# Designing a nanobody against 5-hydroxyisourate hydrolase

The target, 5-hydroxyisourate hydrolase: MSGRLTTHVLDLSRGIPATGLTLQLWKLTDGISKLLCEEVTNNDGRLNAPLLEGREMEAGCYELLFMVGDYYRRADAKASADTQREMSFFLEQIPIRFHIESSMQHYHVPLLVAPGGYSTYRGS

The starting nanobody, numbered sequentially along its chain: QLQLVESGGGLVQAGGSLRLSCTASGSVDVMGWFRQGPGKEREFVAYIIVVNGRIYYADSVKGRFTISRDNAKNTLYLQMNSLKSEDTAVYYCAAFNTSSHSGFVWGKGTRVTVSS

Predicted complex (target, then binder):
Amino acid sequence: MSGRLTTHVLDLSRGIPATGLTLQLWKLTDGISKLLCEEVTNNDGRLNAPLLEGREMEAGCYELLFMVGDYYRRADAKASADTQREMSFFLEQIPIRFHIESSMQHYHVPLLVAPGGYSTYRGS
Amino acid sequence: QLQLVESGGGLVQAGGSLRLSCTASGSVDVMGWFRQGPGKEREFVAYIIVVNGRIYYADSVKGRFTISRDNAKNTLYLQMNSLKSEDTAVYYCAAFNTSSHSGFVWGKGTRVTVSS
């Protein structure tokens, strides 16, 4: 049975799931970064499908890149589109680099994020 | 059903101290405190990640508040020192378990009033 890679994003500043947050999964091999997918979190702050499952589940070095700046701009929904694009944040992107050691295990990488800081851990 | 029960709120003079506690009825990944002052939105105070013990504080309380956890009792503490009038709020225990919940589960809150 192959394992899975999943994530879950919480917006600490509002105490809610981060809905509509764009993230990318990269695989790092011999100094080369390869984009594997780009996904957007649903209303639960999760993805509708695992980032990796089945034959795609391979051991190696990976990076999740979370587009938190874009999320914060969108969360100020009353601001105009031009104002939203001109806002900058201390954290624009959050990279989480990790290893998958066994393609048979589940890896869950939650992100707890606020404008001034974040936390991650290996979840269940 | 994950439930959180807070205690320890009260009235205290500025410069004083209070200790809040929160007991969770089930397994949690993250426990923490939020607060909501009069007319304000709920704001983050502090949290601890259960699996590794890492702690994060909001800038407004750093150096004055200390979070800690008794793993055996599944109980979270918030030691609040050097209290200021702006710390007046309802303090909510919050917990998160990524496998069973989409967001934080909230306690009913405990009121802290800091008089000048």

All structures and binding outcomes here are computed predictions, not measurements.

## Candidate 1

The nanobody receives Asn97→Arg, Thr98→Asp and His101→Asp. Asn97 has no lasting contact. Thr98 hydrogen-bonds to target His8 and His108 and touches Pro110, while the backbones of Thr98 and His101 bond to target Arg46.

Predicted binding is stronger, and this candidate becomes the reference, the design on which further edits are made. Both backbone bonds persist. Asp98 now hydrogen-bonds to target Tyr121 and the Ser124 backbone, and Arg97 grazes target Arg46. The bonds to the target's C-terminal loop may help, as may negative charge near its Arg46, but no single edit can take the credit.

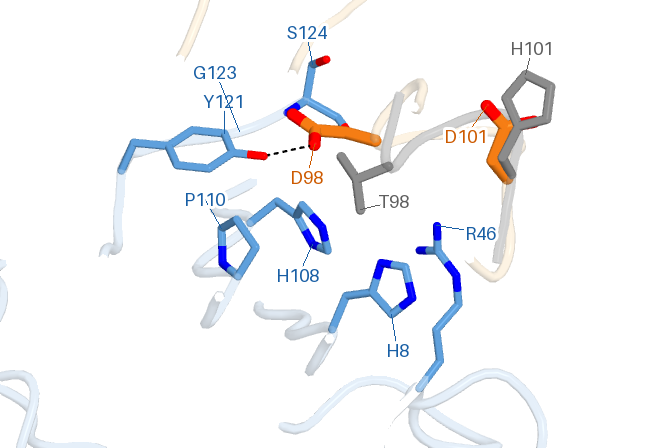
Thr98→Asp and His101→Asp, with old side chains gray, new ones orange and target residues, including Arg46, Tyr121 and Ser124, blue. Throughout, dashed lines are the polar contacts of just the one model drawn; the discussion ignores those that don't recur across predictions.

## Candidate 2

The edits are Tyr47→Phe and Asp101→Gly. Tyr47 lies against target Leu12, Leu112 and Ser119, hydrogen-bonding to the last. Asp101 bonds through its backbone to target Arg46.

Predicted affinity is far lower, so neither edit is kept. Phe47 retains only target Leu12, and Gly101 loses the backbone bond. Reduced hydrophobic packing and a more flexible loop could both contribute.

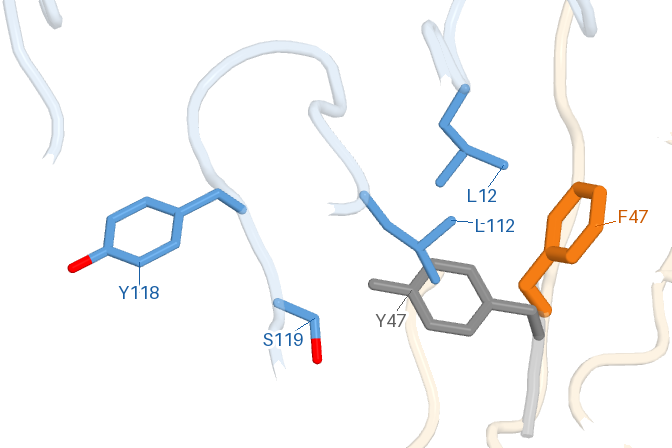
Tyr47→Phe beside target Leu12, Leu112 and Ser119.

## Candidate 3

This candidate combines Asp29→Glu, Phe96→Tyr and Asp101→Thr. Asp29 only brushes target Ser124, Phe96 rests on target Leu10 and Leu112, and Asp101 has its backbone bond to target Arg46.

Predicted binding weakens, and the reference stands. Glu29 gains hydrogen bonds to target Tyr121 and Ser124, Tyr96 gains one to target His8, and Thr101 keeps the backbone bond. However, binder Asp98 loses its bonds to the two residues Glu29 now holds, suggesting that the acids compete for one site.

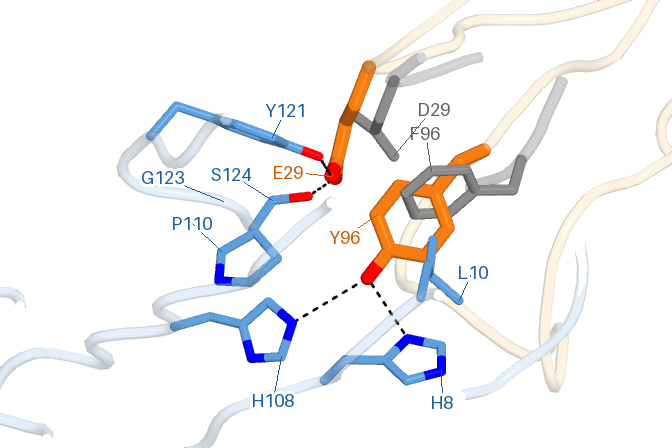
Phe96→Tyr and Asp29→Glu with target His8, Leu10, Tyr121 and Ser124.

## Candidate 4

Next come Arg97→Gln, Ser99→His and Asp101→Gln. Arg97 and Ser99 lightly touch target Arg46, to which the Asp101 backbone bonds. Ser99 also grazes target Ser124.

The set lowers predicted affinity and is dropped. His99 bonds to the backbone of target Ser124, but Gln101 makes no stable contact, and binder Ser102 loses its backbone bond to target His8. The losses along this loop probably outweigh the gain.

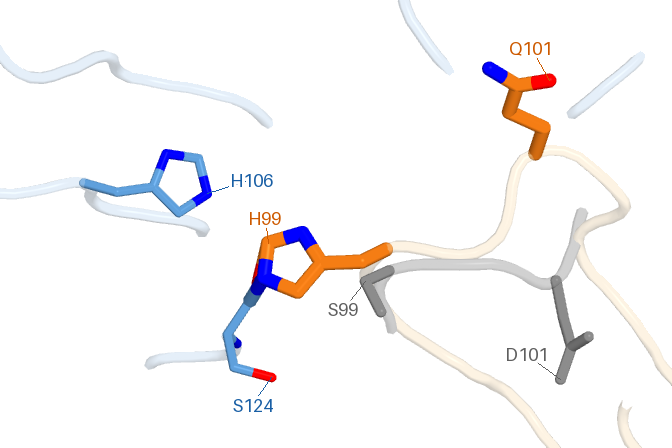
Ser99→His and Asp101→Gln with target His106 and Ser124.

## Candidate 5

Arg97→Asn and Asp101→Ser alter two neighbours of target Arg46, the first in glancing contact and the second bonded through its backbone.

With predicted binding weaker, the reference stays. Asn97 has no lasting contact, while Ser101 keeps the bond. Binder Asp98 exchanges its bonds to target Tyr121 and Ser124 for one to His8 and a salt bridge with Arg46. Arg97, Asp101 or both may therefore help to orient Asp98.

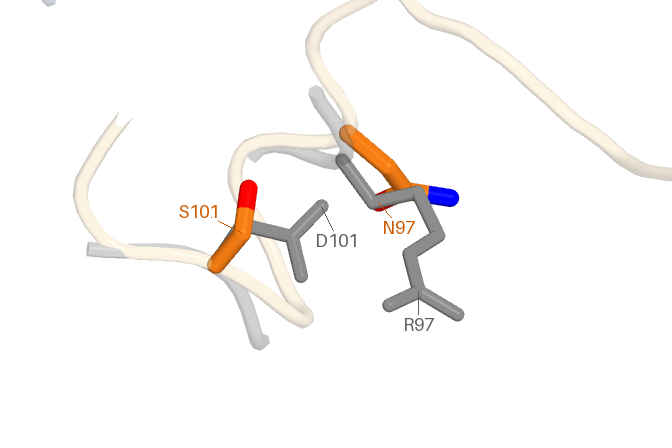
Asp101→Ser and Arg97→Asn, with no target residue near enough to be drawn.

## Candidate 6

Ser102→Lys is the only edit. Ser102 touches target Asp44 and bonds through its backbone to target His8.

Predicted affinity is essentially unchanged, and serine stays. Lys102 makes the same contacts and forms no salt bridge with target Asp44. This position seems to work mainly through its backbone.

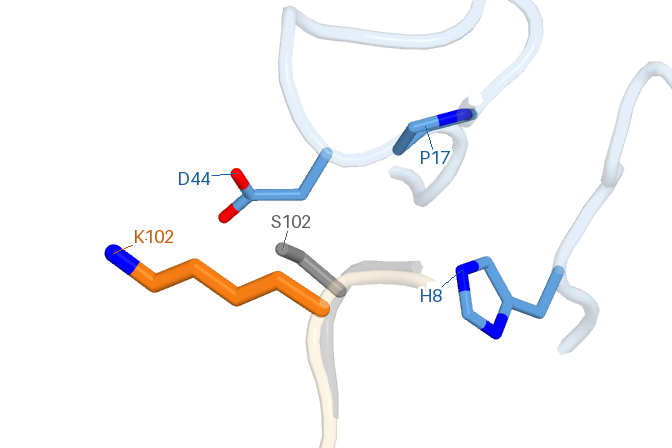
Ser102→Lys near target His8, Pro17 and Asp44.

## Candidate 7

Phe96→His changes a ring that sits against target Leu10 and Leu112.

Predicted binding strengthens, and His96 enters the reference. It touches target Leu10 but no longer Leu112, so the contacts do not explain the gain. Perhaps a smaller, more polar ring better suits a site bordered by target His8 and Arg46.

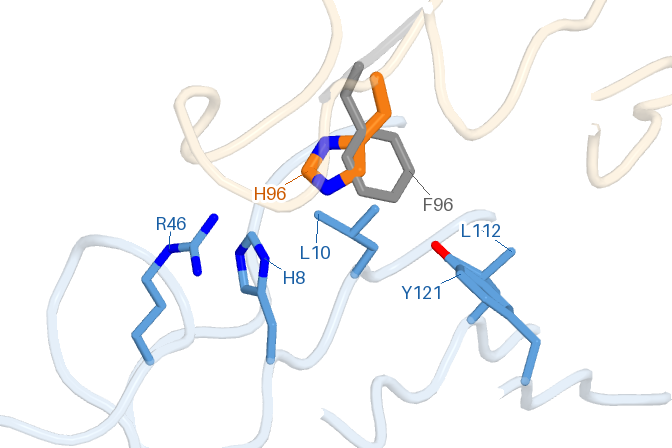
Phe96→His among target His8, Leu10, Arg46 and Leu112.

## Candidate 8

The edits are Ile49→Tyr, His96→Val and Asp98→Tyr. Ile49 contacts target Leu112 and Tyr121, His96 contacts target Leu10, and Asp98 hydrogen-bonds to target Arg46, Tyr121 and Ser124.

Predicted affinity falls sharply, and all three are discarded. The nanobody shifts on the target: Tyr49 meets target Ser119, Val96 target Leu10 and Leu112, and Tyr98 target Leu112 and Tyr121. The hydrogen bonds of position 98 vanish, as does the packing of binder Val30. Two bulky rings plausibly crowd this patch.

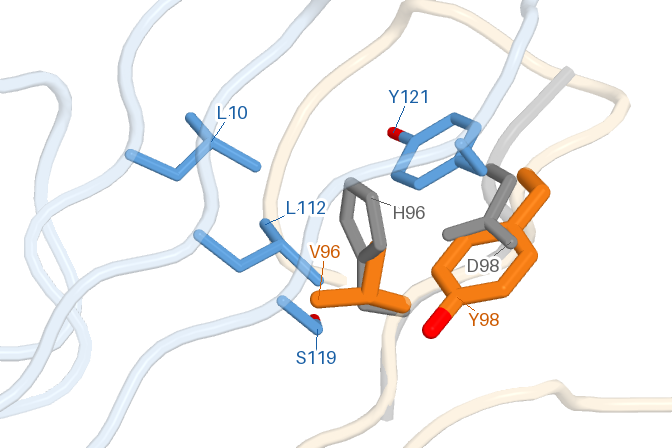
Asp98→Tyr and His96→Val near target Leu10, Leu112 and Tyr121, with the old binder laid onto the new pose.

## Candidate 9

Val30→Met, Arg97→Trp and Phe104→Asn come together. Val30 leans on target Leu112 and Tyr121, Arg97 grazes target Arg46, and Phe104 covers target Leu10, Leu12 and Gly15.

Predicted binding is much weaker, and the reference holds. The nanobody cannot be placed reliably, so its new contacts are unknown. Putting a small polar residue over two leucines is one suspect, and added bulk at 30 or 97 is another.

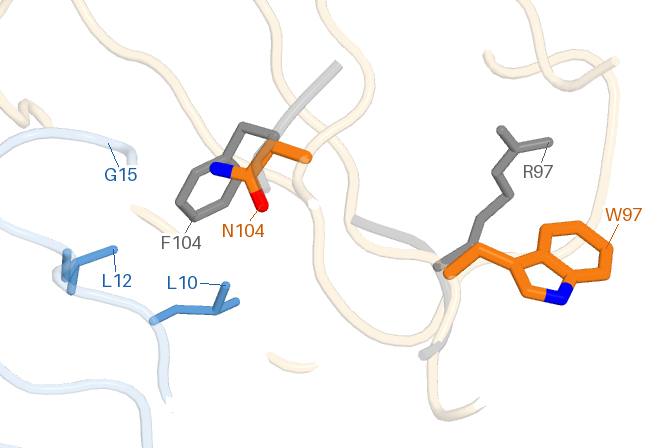
Phe104→Asn and Arg97→Trp with target Leu10, Leu12 and Gly15.

## Candidate 10

Ser102→Lys is now made with His96 present. Ser102 still touches target Asp44 and bonds through its backbone to target His8.

Predicted binding stays about level, and the edit is not adopted. Lys102 preserves both contacts, again suggesting that a positive charge adds little here.

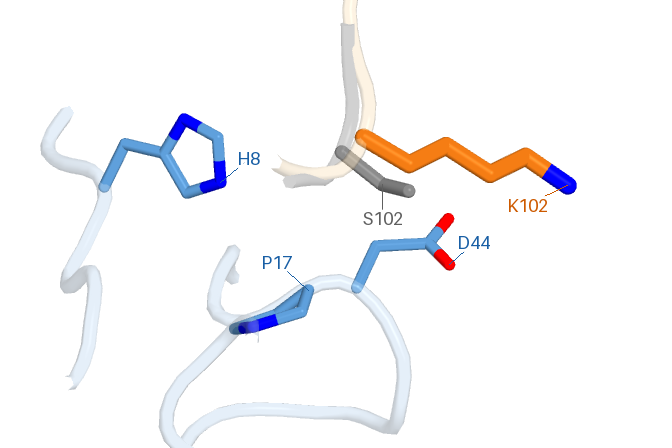
Ser102→Lys beside target His8, Pro17 and Asp44.

## Candidate 11

Tyr47→Leu accompanies Ser102→Lys. Tyr47 contacts target Leu12 and Leu112 and hydrogen-bonds to Ser119, while Ser102 meets target His8 and Asp44.

Predicted affinity hardly moves, leaving the reference in place. Lys102 keeps the serine's contacts, and Leu47 holds both target leucines while giving up Ser119. Since Ser102→Lys alone is neutral, the tyrosine's hydrogen bond appears dispensable as long as the hydrophobic packing survives.

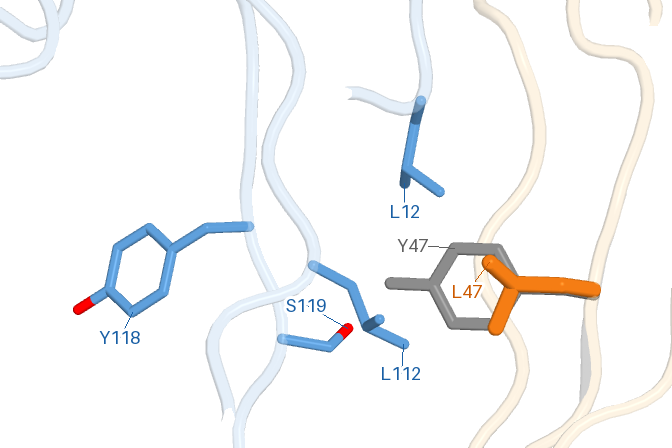
Tyr47→Leu beside target Leu12, Leu112 and Ser119.

## Candidate 12

Here Tyr47→Leu is paired with Arg54→Ser. Tyr47 touches target Leu12, Leu112 and Ser119, whereas Arg54 has no persistent target contact.

Predicted affinity is higher, and both edits join the reference. Leu47 again holds the two leucines, and binder Tyr56 gains a contact with target Leu12 as binder Phe34 loses one. Comparison with candidate 11 points to Arg54→Ser, yet Ser54 makes no lasting contact. Its effect may be indirect, perhaps letting Tyr56 settle.

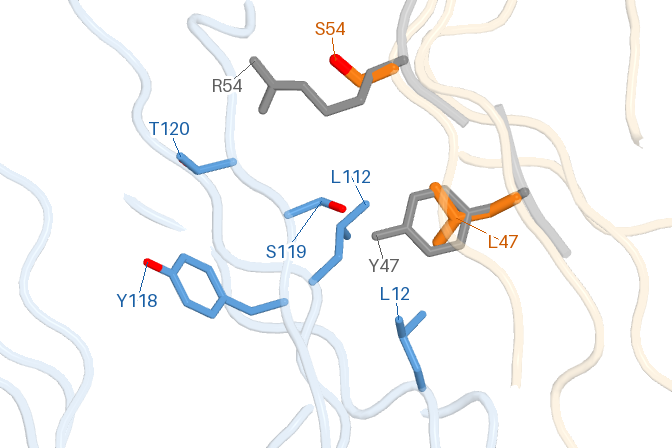
Tyr47→Leu and Arg54→Ser with target Leu12, Leu112 and Ser119.

## Candidate 13

The edits are Asp101→Tyr and Phe104→Tyr. The Asp101 backbone bonds to target Arg46, and Phe104 lies across target Leu10, Leu12 and Gly15.

The pair gives far weaker predicted binding and is set aside. Tyr101 touches target Asp44 and loses the Arg46 bond. Tyr104 forms a backbone-to-backbone bond with target Gly15 but leaves both leucines, and binder Leu47 parts from target Leu112. A hydroxyl may be unwelcome on this hydrophobic surface, although either edit could be responsible.

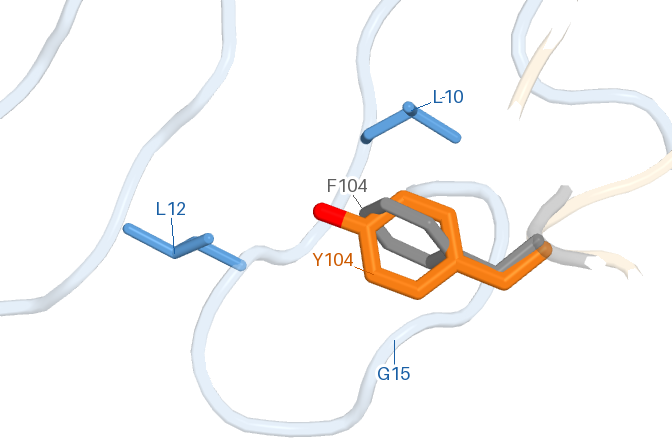
Phe104→Tyr near target Leu10, Leu12 and Gly15.

## Candidate 14

This candidate carries Ile55→Thr, His96→Leu and Asp98→Ser. Ile55 has no stable contact, His96 touches target Leu10, and Asp98 bonds to target Arg46, Tyr121 and Ser124.

Predicted affinity is much lower, so nothing carries forward. Thr55 stays clear of the target, Leu96 reaches target Leu10 and Leu112, and Ser98 merely brushes target Arg46 and Ser124. Binder Leu47 and Ile49 both lose target Leu112. Serine may be too short to replace aspartate, and Leu96 may disturb neighbouring packing.

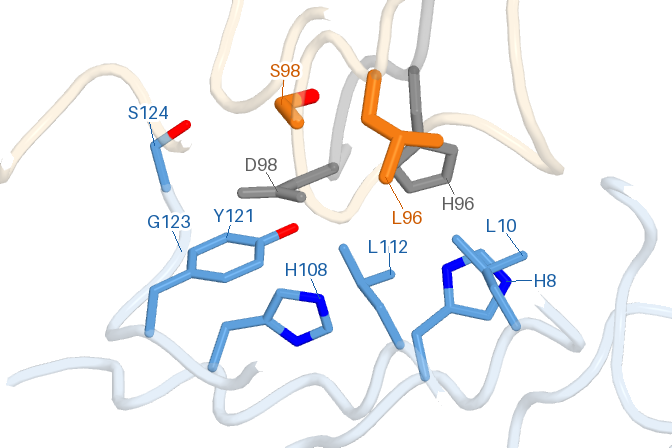
Asp98→Ser and His96→Leu with target Leu10, Leu112, Tyr121 and Ser124.

## Candidate 15

Ile49→Tyr is tested alone. Ile49 nestles against target Leu112 and Tyr121.

Predicted binding is far weaker, and isoleucine stays. Tyr49 keeps both contacts and adds a hydrogen bond to target Ser119, but binder Leu47 loses target Leu112 and binder Val51 loses target Tyr121. The large ring probably displaces its neighbours at a cost the new bond cannot repay.

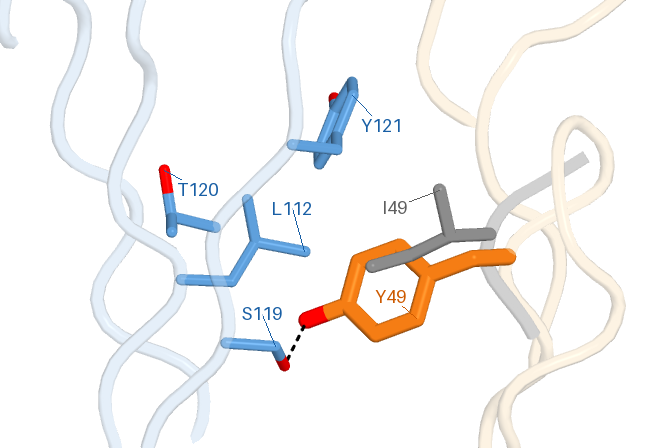
Ile49→Tyr among target Leu112, Ser119 and Tyr121.

## Candidate 16

Ile55→Thr, His96→Phe and Asp101→Thr are combined. Ile55 makes no lasting contact, His96 rests on target Leu10, and the Asp101 backbone bonds to target Arg46.

Predicted affinity drops, and the reference is retained. Phe96 adds target Leu112, Thr101 keeps the backbone bond, and Thr55 remains uninvolved. These contacts do not account for the decline, though it agrees with the preference for histidine in candidate 7.

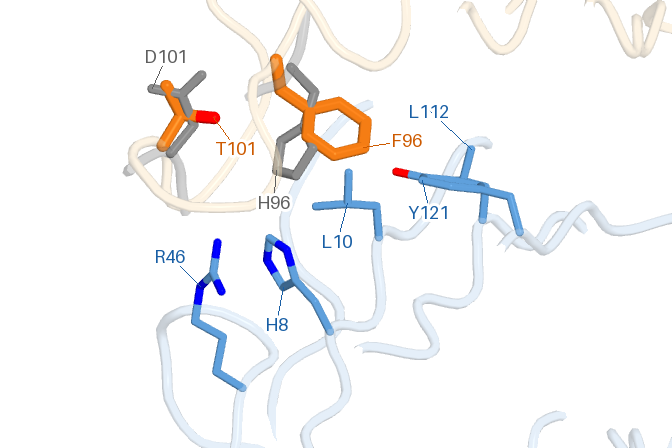
His96→Phe and Asp101→Thr with target Leu10, Arg46 and Leu112.

## Candidate 17

The edits are Val28→Ala, Leu47→Tyr and Asp98→Ser. Val28 has no persistent contact, Leu47 touches target Leu12 and Leu112, and Asp98 bonds to target Arg46, Tyr121 and Ser124.

Predicted binding weakens greatly, and none is kept. Ala28 stays off the target, and Tyr47 regains its bond to target Ser119. Ser98 retains only the backbone bond to target Arg46. As in candidate 14, losing the aspartate is a likely cause, though it is not isolated.

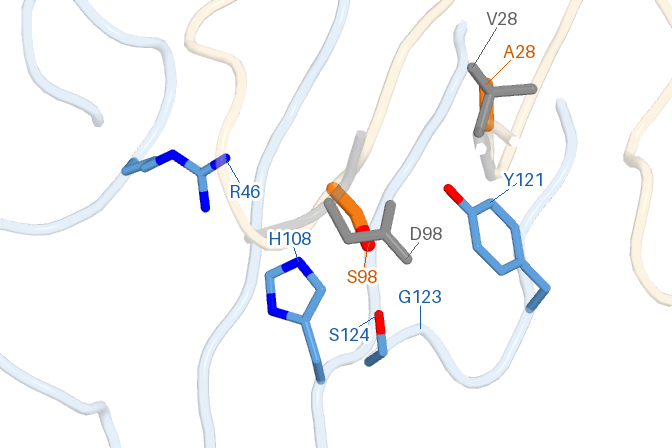
Asp98→Ser and Val28→Ala with target Arg46, His108, Tyr121 and Ser124.

## What the predictions favor

Candidate 12 is the best design, with far stronger predicted binding than the start and a confidently modelled interface. It carries Tyr47→Leu, Arg54→Ser, Phe96→His, Asn97→Arg, Thr98→Asp and His101→Asp.

Its sequence: QLQLVESGGGLVQAGGSLRLSCTASGSVDVMGWFRQGPGKEREFVALIIVVNGSIYYADSVKGRFTISRDNAKNTLYLQMNSLKSEDTAVYYCAAHRDSSDSGFVWGKGTRVTVSS

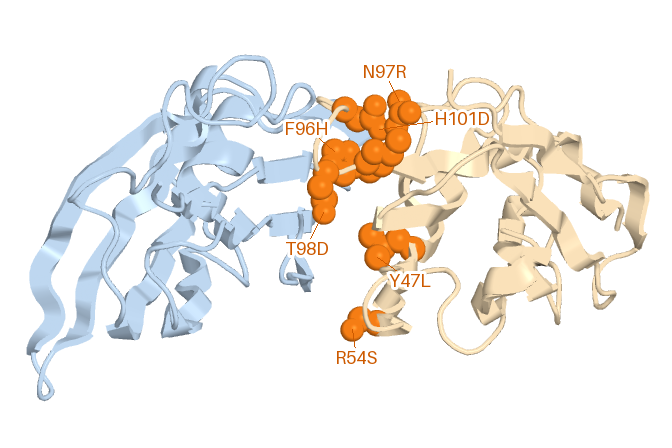
The final complex, with the target pale blue, the binder pale orange and side chains that differ from the start as orange spheres.

The predictions favor closely fitted hydrophobic packing. Binder Val30, Leu47, Ile49 and Val51 supply compact aliphatic side chains over target Leu12, Leu112 and Tyr121, although position 47 also tolerates tyrosine. Binder Phe34, Phe44, Tyr56, Phe104 and Trp106 lay aromatic rings along target Leu10, Leu12 and Gly15. Histidine is preferred to phenylalanine at binder position 96, the only gain traced to a lone edit.

On the polar side, the predictions favor binder Asp98, whose side chain reaches target Tyr121 and Ser124. The backbones of binder Asp98 and Asp101 hold target Arg46, while that of position 102, as serine or lysine, holds target His8. Every candidate replacing either aspartate has lower predicted affinity, though always alongside other edits. Binder Ser54 and Arg97 belong to favored combinations, but their individual roles are uncertain.

The predictions argue against a bulky ring at 49 and, less directly, against more polar residues at 104 or giving up either aspartate. They also warn against adding a hydrogen bond at the expense of packing on the target's leucines.